The target was dihydrolipoamide acyltransferase from Clostridia, possibly a single domain of it.

Target sequence: MEKAQLLNTTFTFEQVVTEDMTASKGVPGTPDVFGTPMLVMMVENTCFKCMAQAAEEGEVSVGVTVDITHSSPTPVGMKVVCTAKVEKVDKKILTFSFEVKDEAGVIGTGTHVRAYVQKAKIEAKAAAKFNK

Starting minibinder: GIDYTLAYRDEDGVARAELFNENDELLAEADENTFEIVKQESFGVDPEEARRRLDIAFYARSFASPGTVLRIRDPNGV

The predicted pose of the binder on its target:
Amino acid sequence: MEKAQLLNTTFTFEQVVTEDMTASKGVPGTPDVFGTPMLVMMVENTCFKCMAQAAEEGEVSVGVTVDITHSSPTPVGMKVVCTAKVEKVDKKILTFSFEVKDEAGVIGTGTHVRAYVQKAKIEAKAAAKFNK
Amino acid sequence: GIDYTLAYRDEDGVARAELFNENDELLAEADENTFEIVKQESFGVDPEEARRRLDIAFYARSFASPGTVLRIRDPNGV
């Protein structure tokens, strides 16, 4: 599949909010509801899976930007659904719009930019930090 | 209430979580390595609320790809 064929396609990912996904699990003193950090991870994962469809040998995708509004809290036990749309394909850089809903309505919206990279190159760059 | 925006910036190996008000004025900034607030404006910000919101930015950043520019509008502080 050519990367340009992803233009205007959508990808959907759903999960049920667990206690491990709450704001209070990561930041003491915050509410016991679906946390913004886990919402960010959900958006990243949704777009990663979308881009995997057009990944060449050895390619993965990495985030470049996340711009998100988390507008409504979601309780533990409720289903959340992320739908991401590919708005732009510029060679190896894709721009997404996304919407996240719980069972009562929209809880998150925004834009996300990701780039295809060689997995081995990223790993080698990280490992090179041990060189003195 | 006030609509806060969180940002995470990573430039020249120095990473900060930043808290802005609805007019994009910087209210507080915290160092990634120490988590200490290194800059805070004296107006309109509850110190404990600023602390919690900056910690949300650090935690959200831990799930994003390295080098990702992160901007969050989270009026509920979750």
């Amino acid at each position: 599949m050519e990367k340009a064929q992803l233009l205007n396609t959508t990808f959907t990912f759903e999960q049920v909010v667990t206690e491990d996904m709450t704001a209070s699990k990561g930041v003491p003193g915050t509410p016991d509801v679906f946390g913004t950090p886990m919402l960010v991870m959900m958006v990243e994962n949704t777009c990663f899976k979308c881009m995997a469809q057009a990944a060449e040998e050895g390619e993965v995708s990495v985030g470049v930007t996340v711009d998100i509004t988390h507008s409504s809290p979601t309780p533990v036990g409720m289903k959340v659904v992320c739908t991401a749309k590919v708005e732009k394909v510029d060679k190896k850089i894709l721009t997404f719009s996304f919407e996240v809903k719980d069972e009562a309505g929209v809880i998150g919206t925004g834009t996300h930019v990701r780039a295809y990279v060689q997995k081995a190159k990223i790993e080698a760059k990280a490992a090179a930090k041990f060189n003195k | 209430g006030i609509d806060y925006t969180l940002a995470y910036r990573d430039e020249d190996g120095v990473a900060r979580a930043e808290l802005f008000n609805e007019n994009d004025e910087l209210l507080a900034e915290a160092d990634e390595n120490t988590f200490e607030i290194v800059k805070q404006e004296s107006f309109g910000v509850d110190p404990e609320e600023a602390r919690r919101r900056l910690d949300i930015a650090f935690y959200a950043r831990s799930f994003a790809s390295p080098g990702t520019v992160l901007r969050i509008r989270d009026p509920n502080g979750v």

All structures here were modeled, and every effect on binding is a prediction, not a measurement.

With the starting design as the parent, S65R was predicted to lower affinity sharply. The binder's Ser65, in a loop, had touched the target's Val62 and Gly63 and hydrogen-bonded to the Gly63 backbone. The variant could not be placed reliably, perhaps because arginine was too long for this close approach.

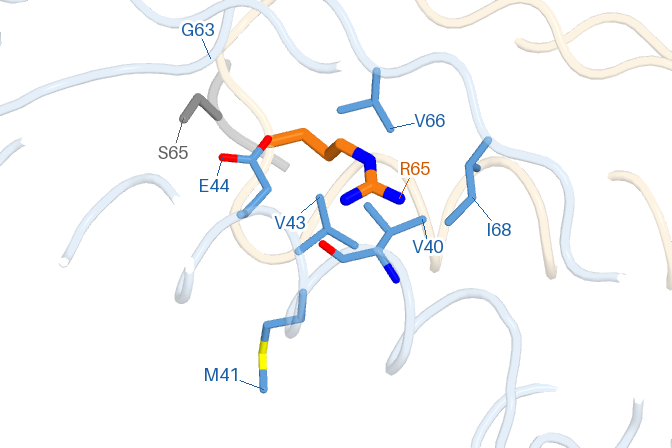
S65R overlaid on the parent's pose near target Glu44 and Gly63, with the old side chain gray, the new one orange and target residues blue. The close-ups each come from a single predicted structure, whose polar contacts are dashed; the text counts only contacts that most of the models share.

Between A60D/V78D and the parent, the predicted advantage lay heavily with the parent. The binder's helical Ala60 had rested on the target's Pro37, and its terminal Val78 against Pro31 and Val33. No dependable complex emerged. Either carboxylate might have been costly against these nonpolar partners.

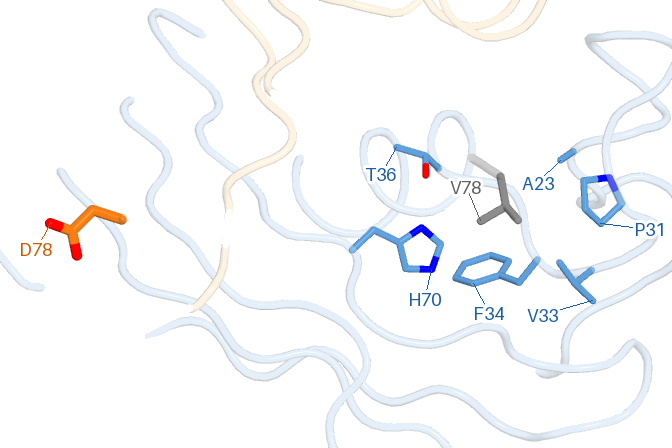
V78D overlaid on the parent's pose near target Pro31, Val33 and Thr36.

Applied to this binder, S65T was predicted to be highly detrimental, and the binding mode became uncertain. Threonine retains a hydroxyl, so its added methyl group may have crowded the approach to the target's Gly63 or strained the loop.

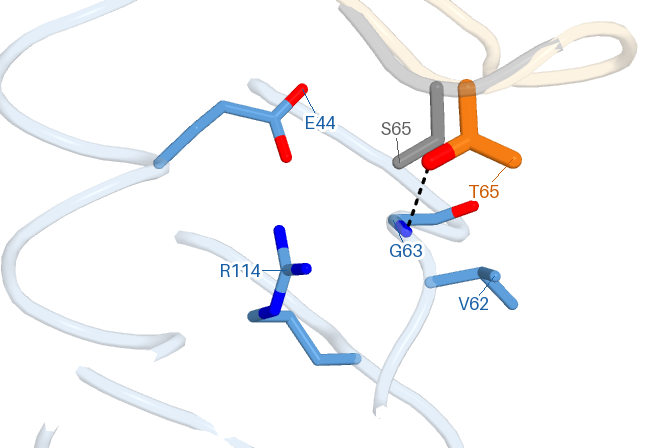
S65T beside target Val62 and Gly63.

R71E probably made a much worse binder. Arg71 lay in the binder strand that paired with the target's backbone at Val66 and Ile68, and it touched the target's Asp67. The variant found no convincing pose, plausibly because glutamate and Asp67 repelled each other.

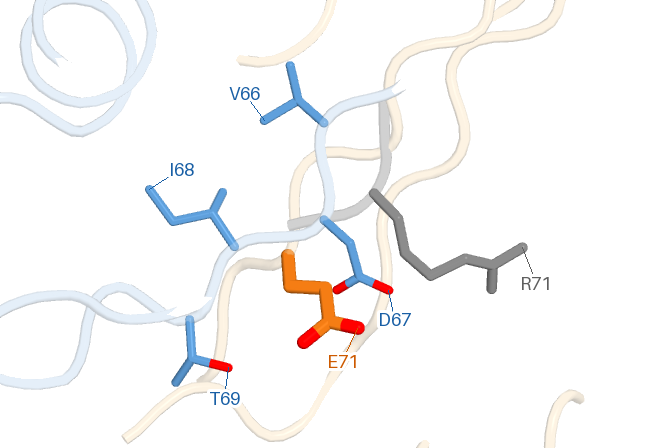
R71E overlaid on the parent's pose near target Asp67.

The A60P/R73L variant was expected to bind far less avidly than the parent, and its placement was unresolved. Proline could have distorted the binder helix over the target's Pro37, while leucine replaced a charged strand residue lying against the target's Thr69. Their effects could not be separated.

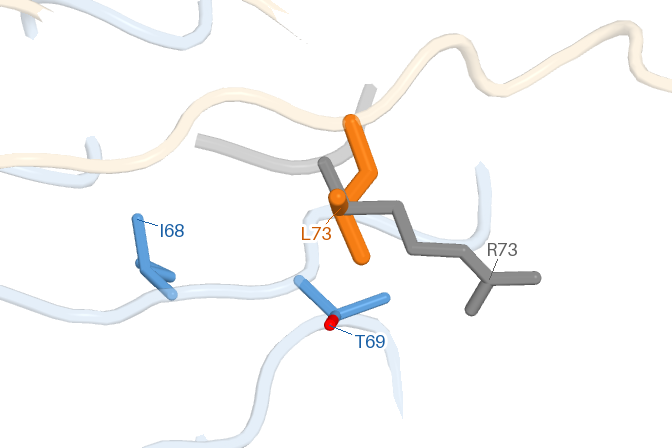
R73L overlaid on the parent's pose near target Ile68 and Thr69.

Calculations indicated that A64G strongly disfavored complex formation, leaving no trustworthy pose. The binder's Ala64 had only grazed the target's Glu44, so contacts did not explain the loss. Glycine may have made the loop too flexible.

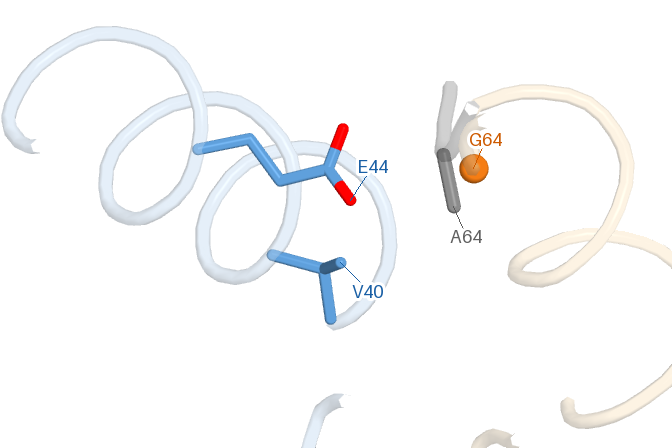
A64G near target Val40 and Glu44.

Relative to the parent, R71K/D74N raised predicted affinity greatly. The binder's Lys71 kept the strand pairing and the contact with the target's Asp67, and Asn74 kept the hydrogen bond to the target's Thr36. The binder's Arg52 lost touch with Gly29, and its Val78 lost a backbone bond to Thr36. These contacts did not account for the gain, although removing a negative charge at the interface may have helped. Both changes were carried forward in the new parent.

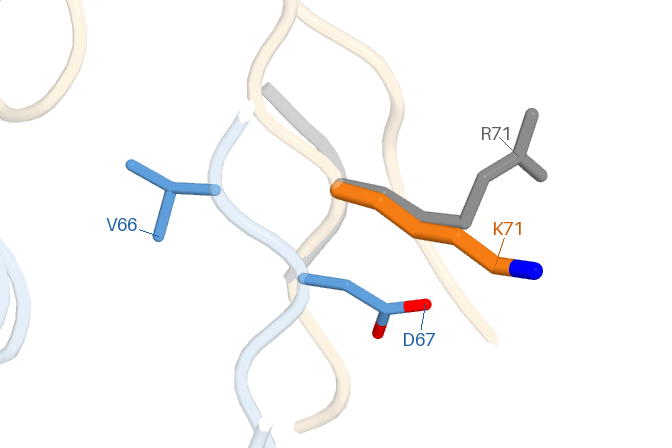
R71K beside target Val66 and Asp67.

Comparing S65L with this parent gave the predicted advantage to the parent. Leucine touched the target's Val62 but gave up serine's hydrogen bond to Gly63, and a new salt bridge from binder Arg73 to target Asp67 apparently did not compensate. Every larger residue tried here had fared worse, suggesting a need for a small, polar one.

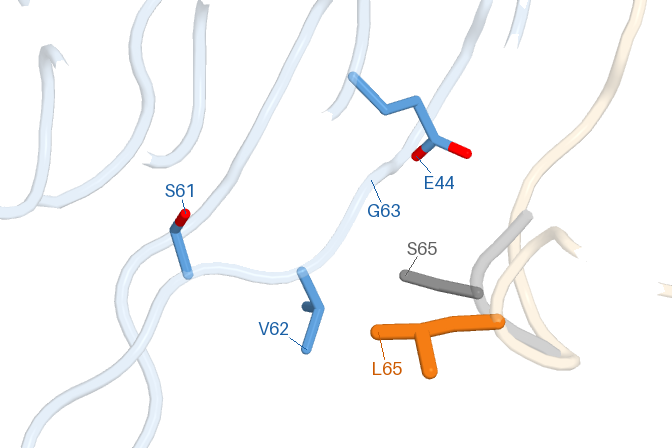
S65L beside target Val62 and Gly63.

In this binder, I56V/T68F was predicted to be very damaging, and no reliable complex formed. Valine shortened a helix side chain that had reached the target's Pro37. Phenylalanine removed the hydroxyl of the binder's Thr68, which had bonded to the target's Gly63 backbone and lain against Val64 and Thr65. Either change could have been responsible.

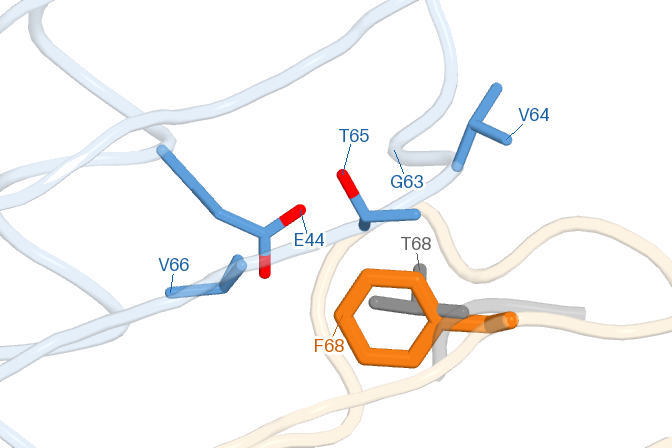
T68F near target Gly63, Val64 and Thr65.

A60F was probably a much weaker binder, with no well-defined pose. As a lone change it was informative: where the binder helix crossed the target's Pro37, there appeared to be room for a methyl group but not an aromatic ring.

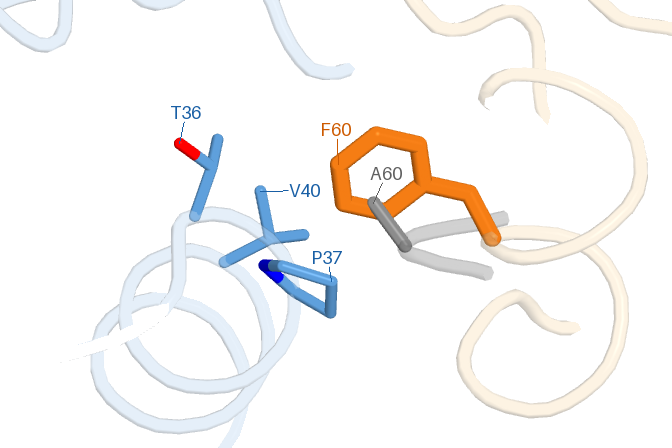
A60F near target Thr36, Pro37 and Val40.

The Y59F/L70K variant was likely to bind far more weakly than the parent and could not be positioned with confidence. The binder's Tyr59 had covered the target's Gly26, Val27 and Pro37, and its Leu70 had met Val40 and Val66. A charge against those valines seemed the likelier cause, but the loss of the tyrosine hydroxyl was not tested separately.

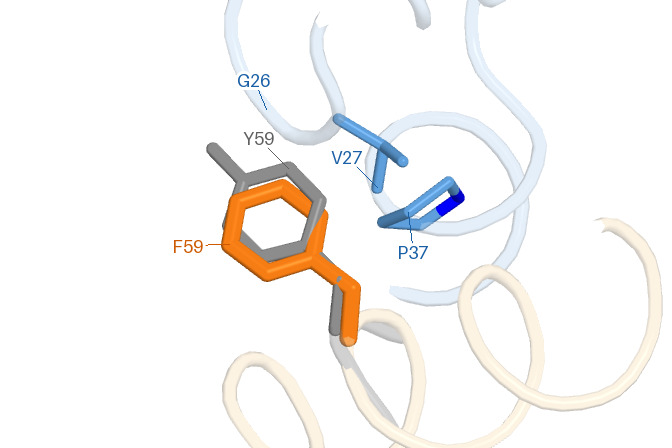
Y59F near target Gly26, Val27 and Pro37.

By calculation, P75S disfavored the complex. The binder's Pro75, in the loop after the strand, had rested against the target's Thr69 and Ser71. Serine traded these contacts for a backbone hydrogen bond with His70, and binder Arg73 gained a salt bridge to Asp67. Proline's fit and rigidity may have been worth more.

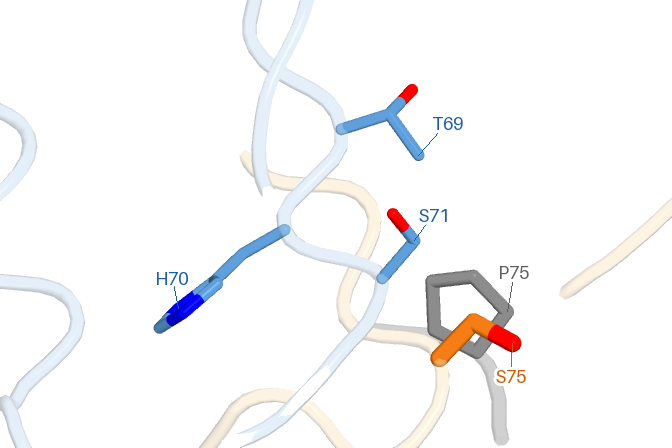
P75S beside target Thr69, His70 and Ser71.

Against the parent baseline, R73G/V78A lowered predicted affinity steeply. The binder's Gly73 still paired with the target's Ile68 and His70 but no longer touched Thr69. Val78 had lain along the target's His70, Ser71 and Ser72 in this parent, whereas alanine only brushed the surface. The binder's Asn76 also lost its bond to Ser71. Backbone pairing evidently needed support from side chains.

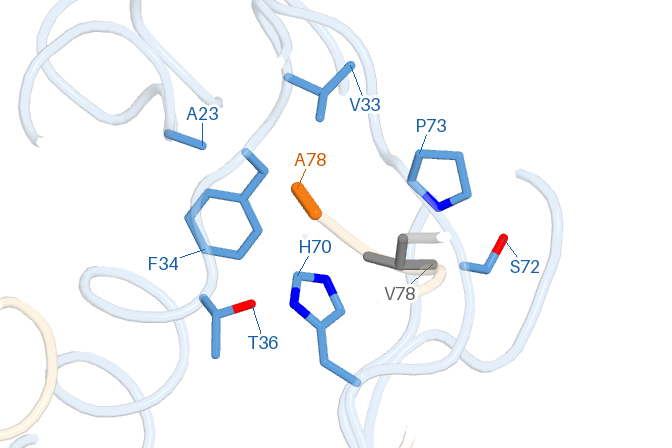
V78A near target Val33, Thr36, His70 and Ser72.

Y59W/R73K against the parent was a predicted tie. The binder's Trp59 kept the target's Gly26 and Pro37, left Val27, and reached Ala23 and Met38, while Lys73 reproduced arginine's contacts. Further contacts along the binder helix brought no net benefit. Preserving the aromatic ring and the positive charge seemed sufficient, and the parent was retained.

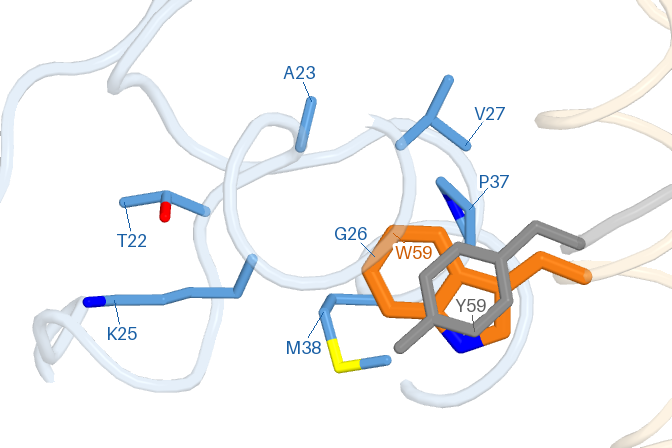
Y59W near target Ala23, Gly26, Pro37 and Met38.

Introduced together, S65R/K71E were predicted to harm binding severely, and the pose was again uncertain. Arginine near the target's Gly63 and glutamate beside its Asp67 had each been unfavorable in the starting design, and the improved parent did not rescue the pair.

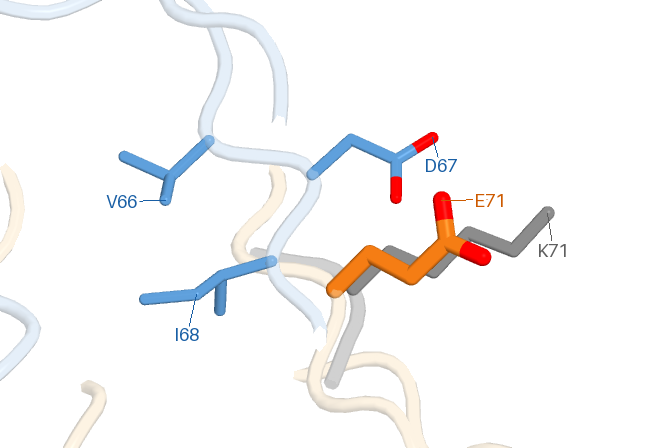
K71E overlaid on the parent's pose near target Asp67.

F63V probably yielded a better binder. At the end of the binder helix, Phe63 had touched the target's Pro37, Met38 and Met41, and valine gave up only Met38. Meanwhile the binder's Ser65, through both backbone and side chain, and its Thr68 gained hydrogen bonds to the target's Glu44. The smaller residue may have let the adjoining loop settle closer. This variant became the parent.

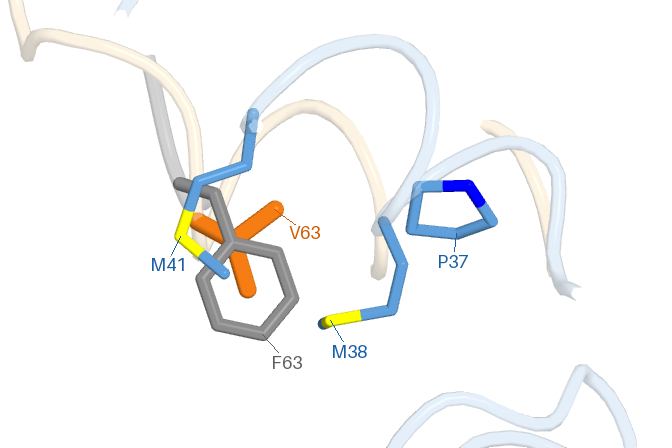
F63V beside target Pro37, Met38 and Met41.

The D55G/A60Y variant was expected to bind much less tightly than the parent and lacked a credible pose. Glycine removed the side chain that had met the target's Val27 and could have loosened the binder helix. Tyrosine put a ring over the target's Pro37, as A60F had, so crowding was plausible, though neither change was isolated.

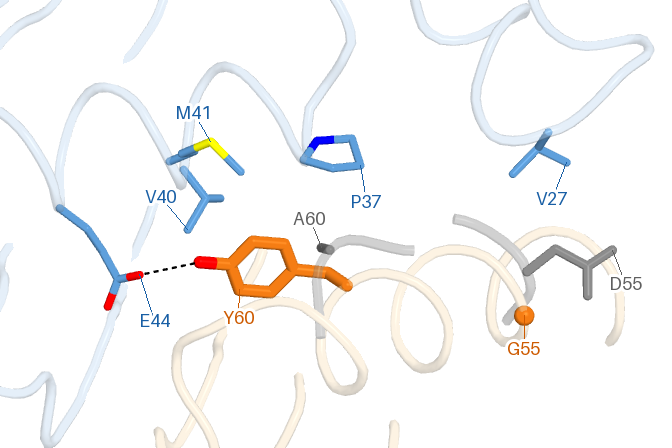
D55G/A60Y near target Val27, Pro37 and Val40.

The best design overall carried F63V/R71K/D74N. It had a confidently modeled interface and was predicted to bind far better than the starting design.

Final sequence: GIDYTLAYRDEDGVARAELFNENDELLAEADENTFEIVKQESFGVDPEEARRRLDIAFYARSVASPGTVLKIRNPNGV

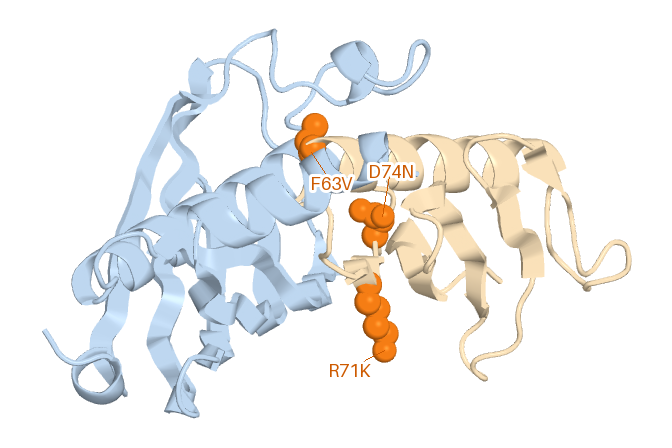
The final complex, with the target pale blue, the binder pale orange and the changed side chains as orange spheres.

For this target, the predictions favored a binder strand, from Val69 to Arg73, paired with the target's backbone from Val64 to His70. Nonpolar binder residues Leu70 and Ile72 met the target's Val66 and Ile68. Position 71 suited a positive residue beside the target's Asp67, and position 73 accepted arginine or lysine against Thr69. Beyond the strand, the preferred design had Asn74 bonded to the target's Thr36, Asn76 bonded to Ser71, and proline between them.

The binder helix covered the target's Val27 and Pro37, with isoleucine at 56 and an aromatic residue at 59. Here the predictions favored modest size at two positions, alanine at 60 and valine at 63. In the following loop they favored Ala64 and the small hydroxyl residues Ser65 and Thr68, which bonded to the target's Glu44.

The predictions argued most clearly against a negative charge at binder position 71, bulk at 60, anything larger than serine at 65, glycine at 64 and serine at 75. Charges at 70 or 78 and glycine at 55 or 73 were also suspect, but appeared only alongside other changes.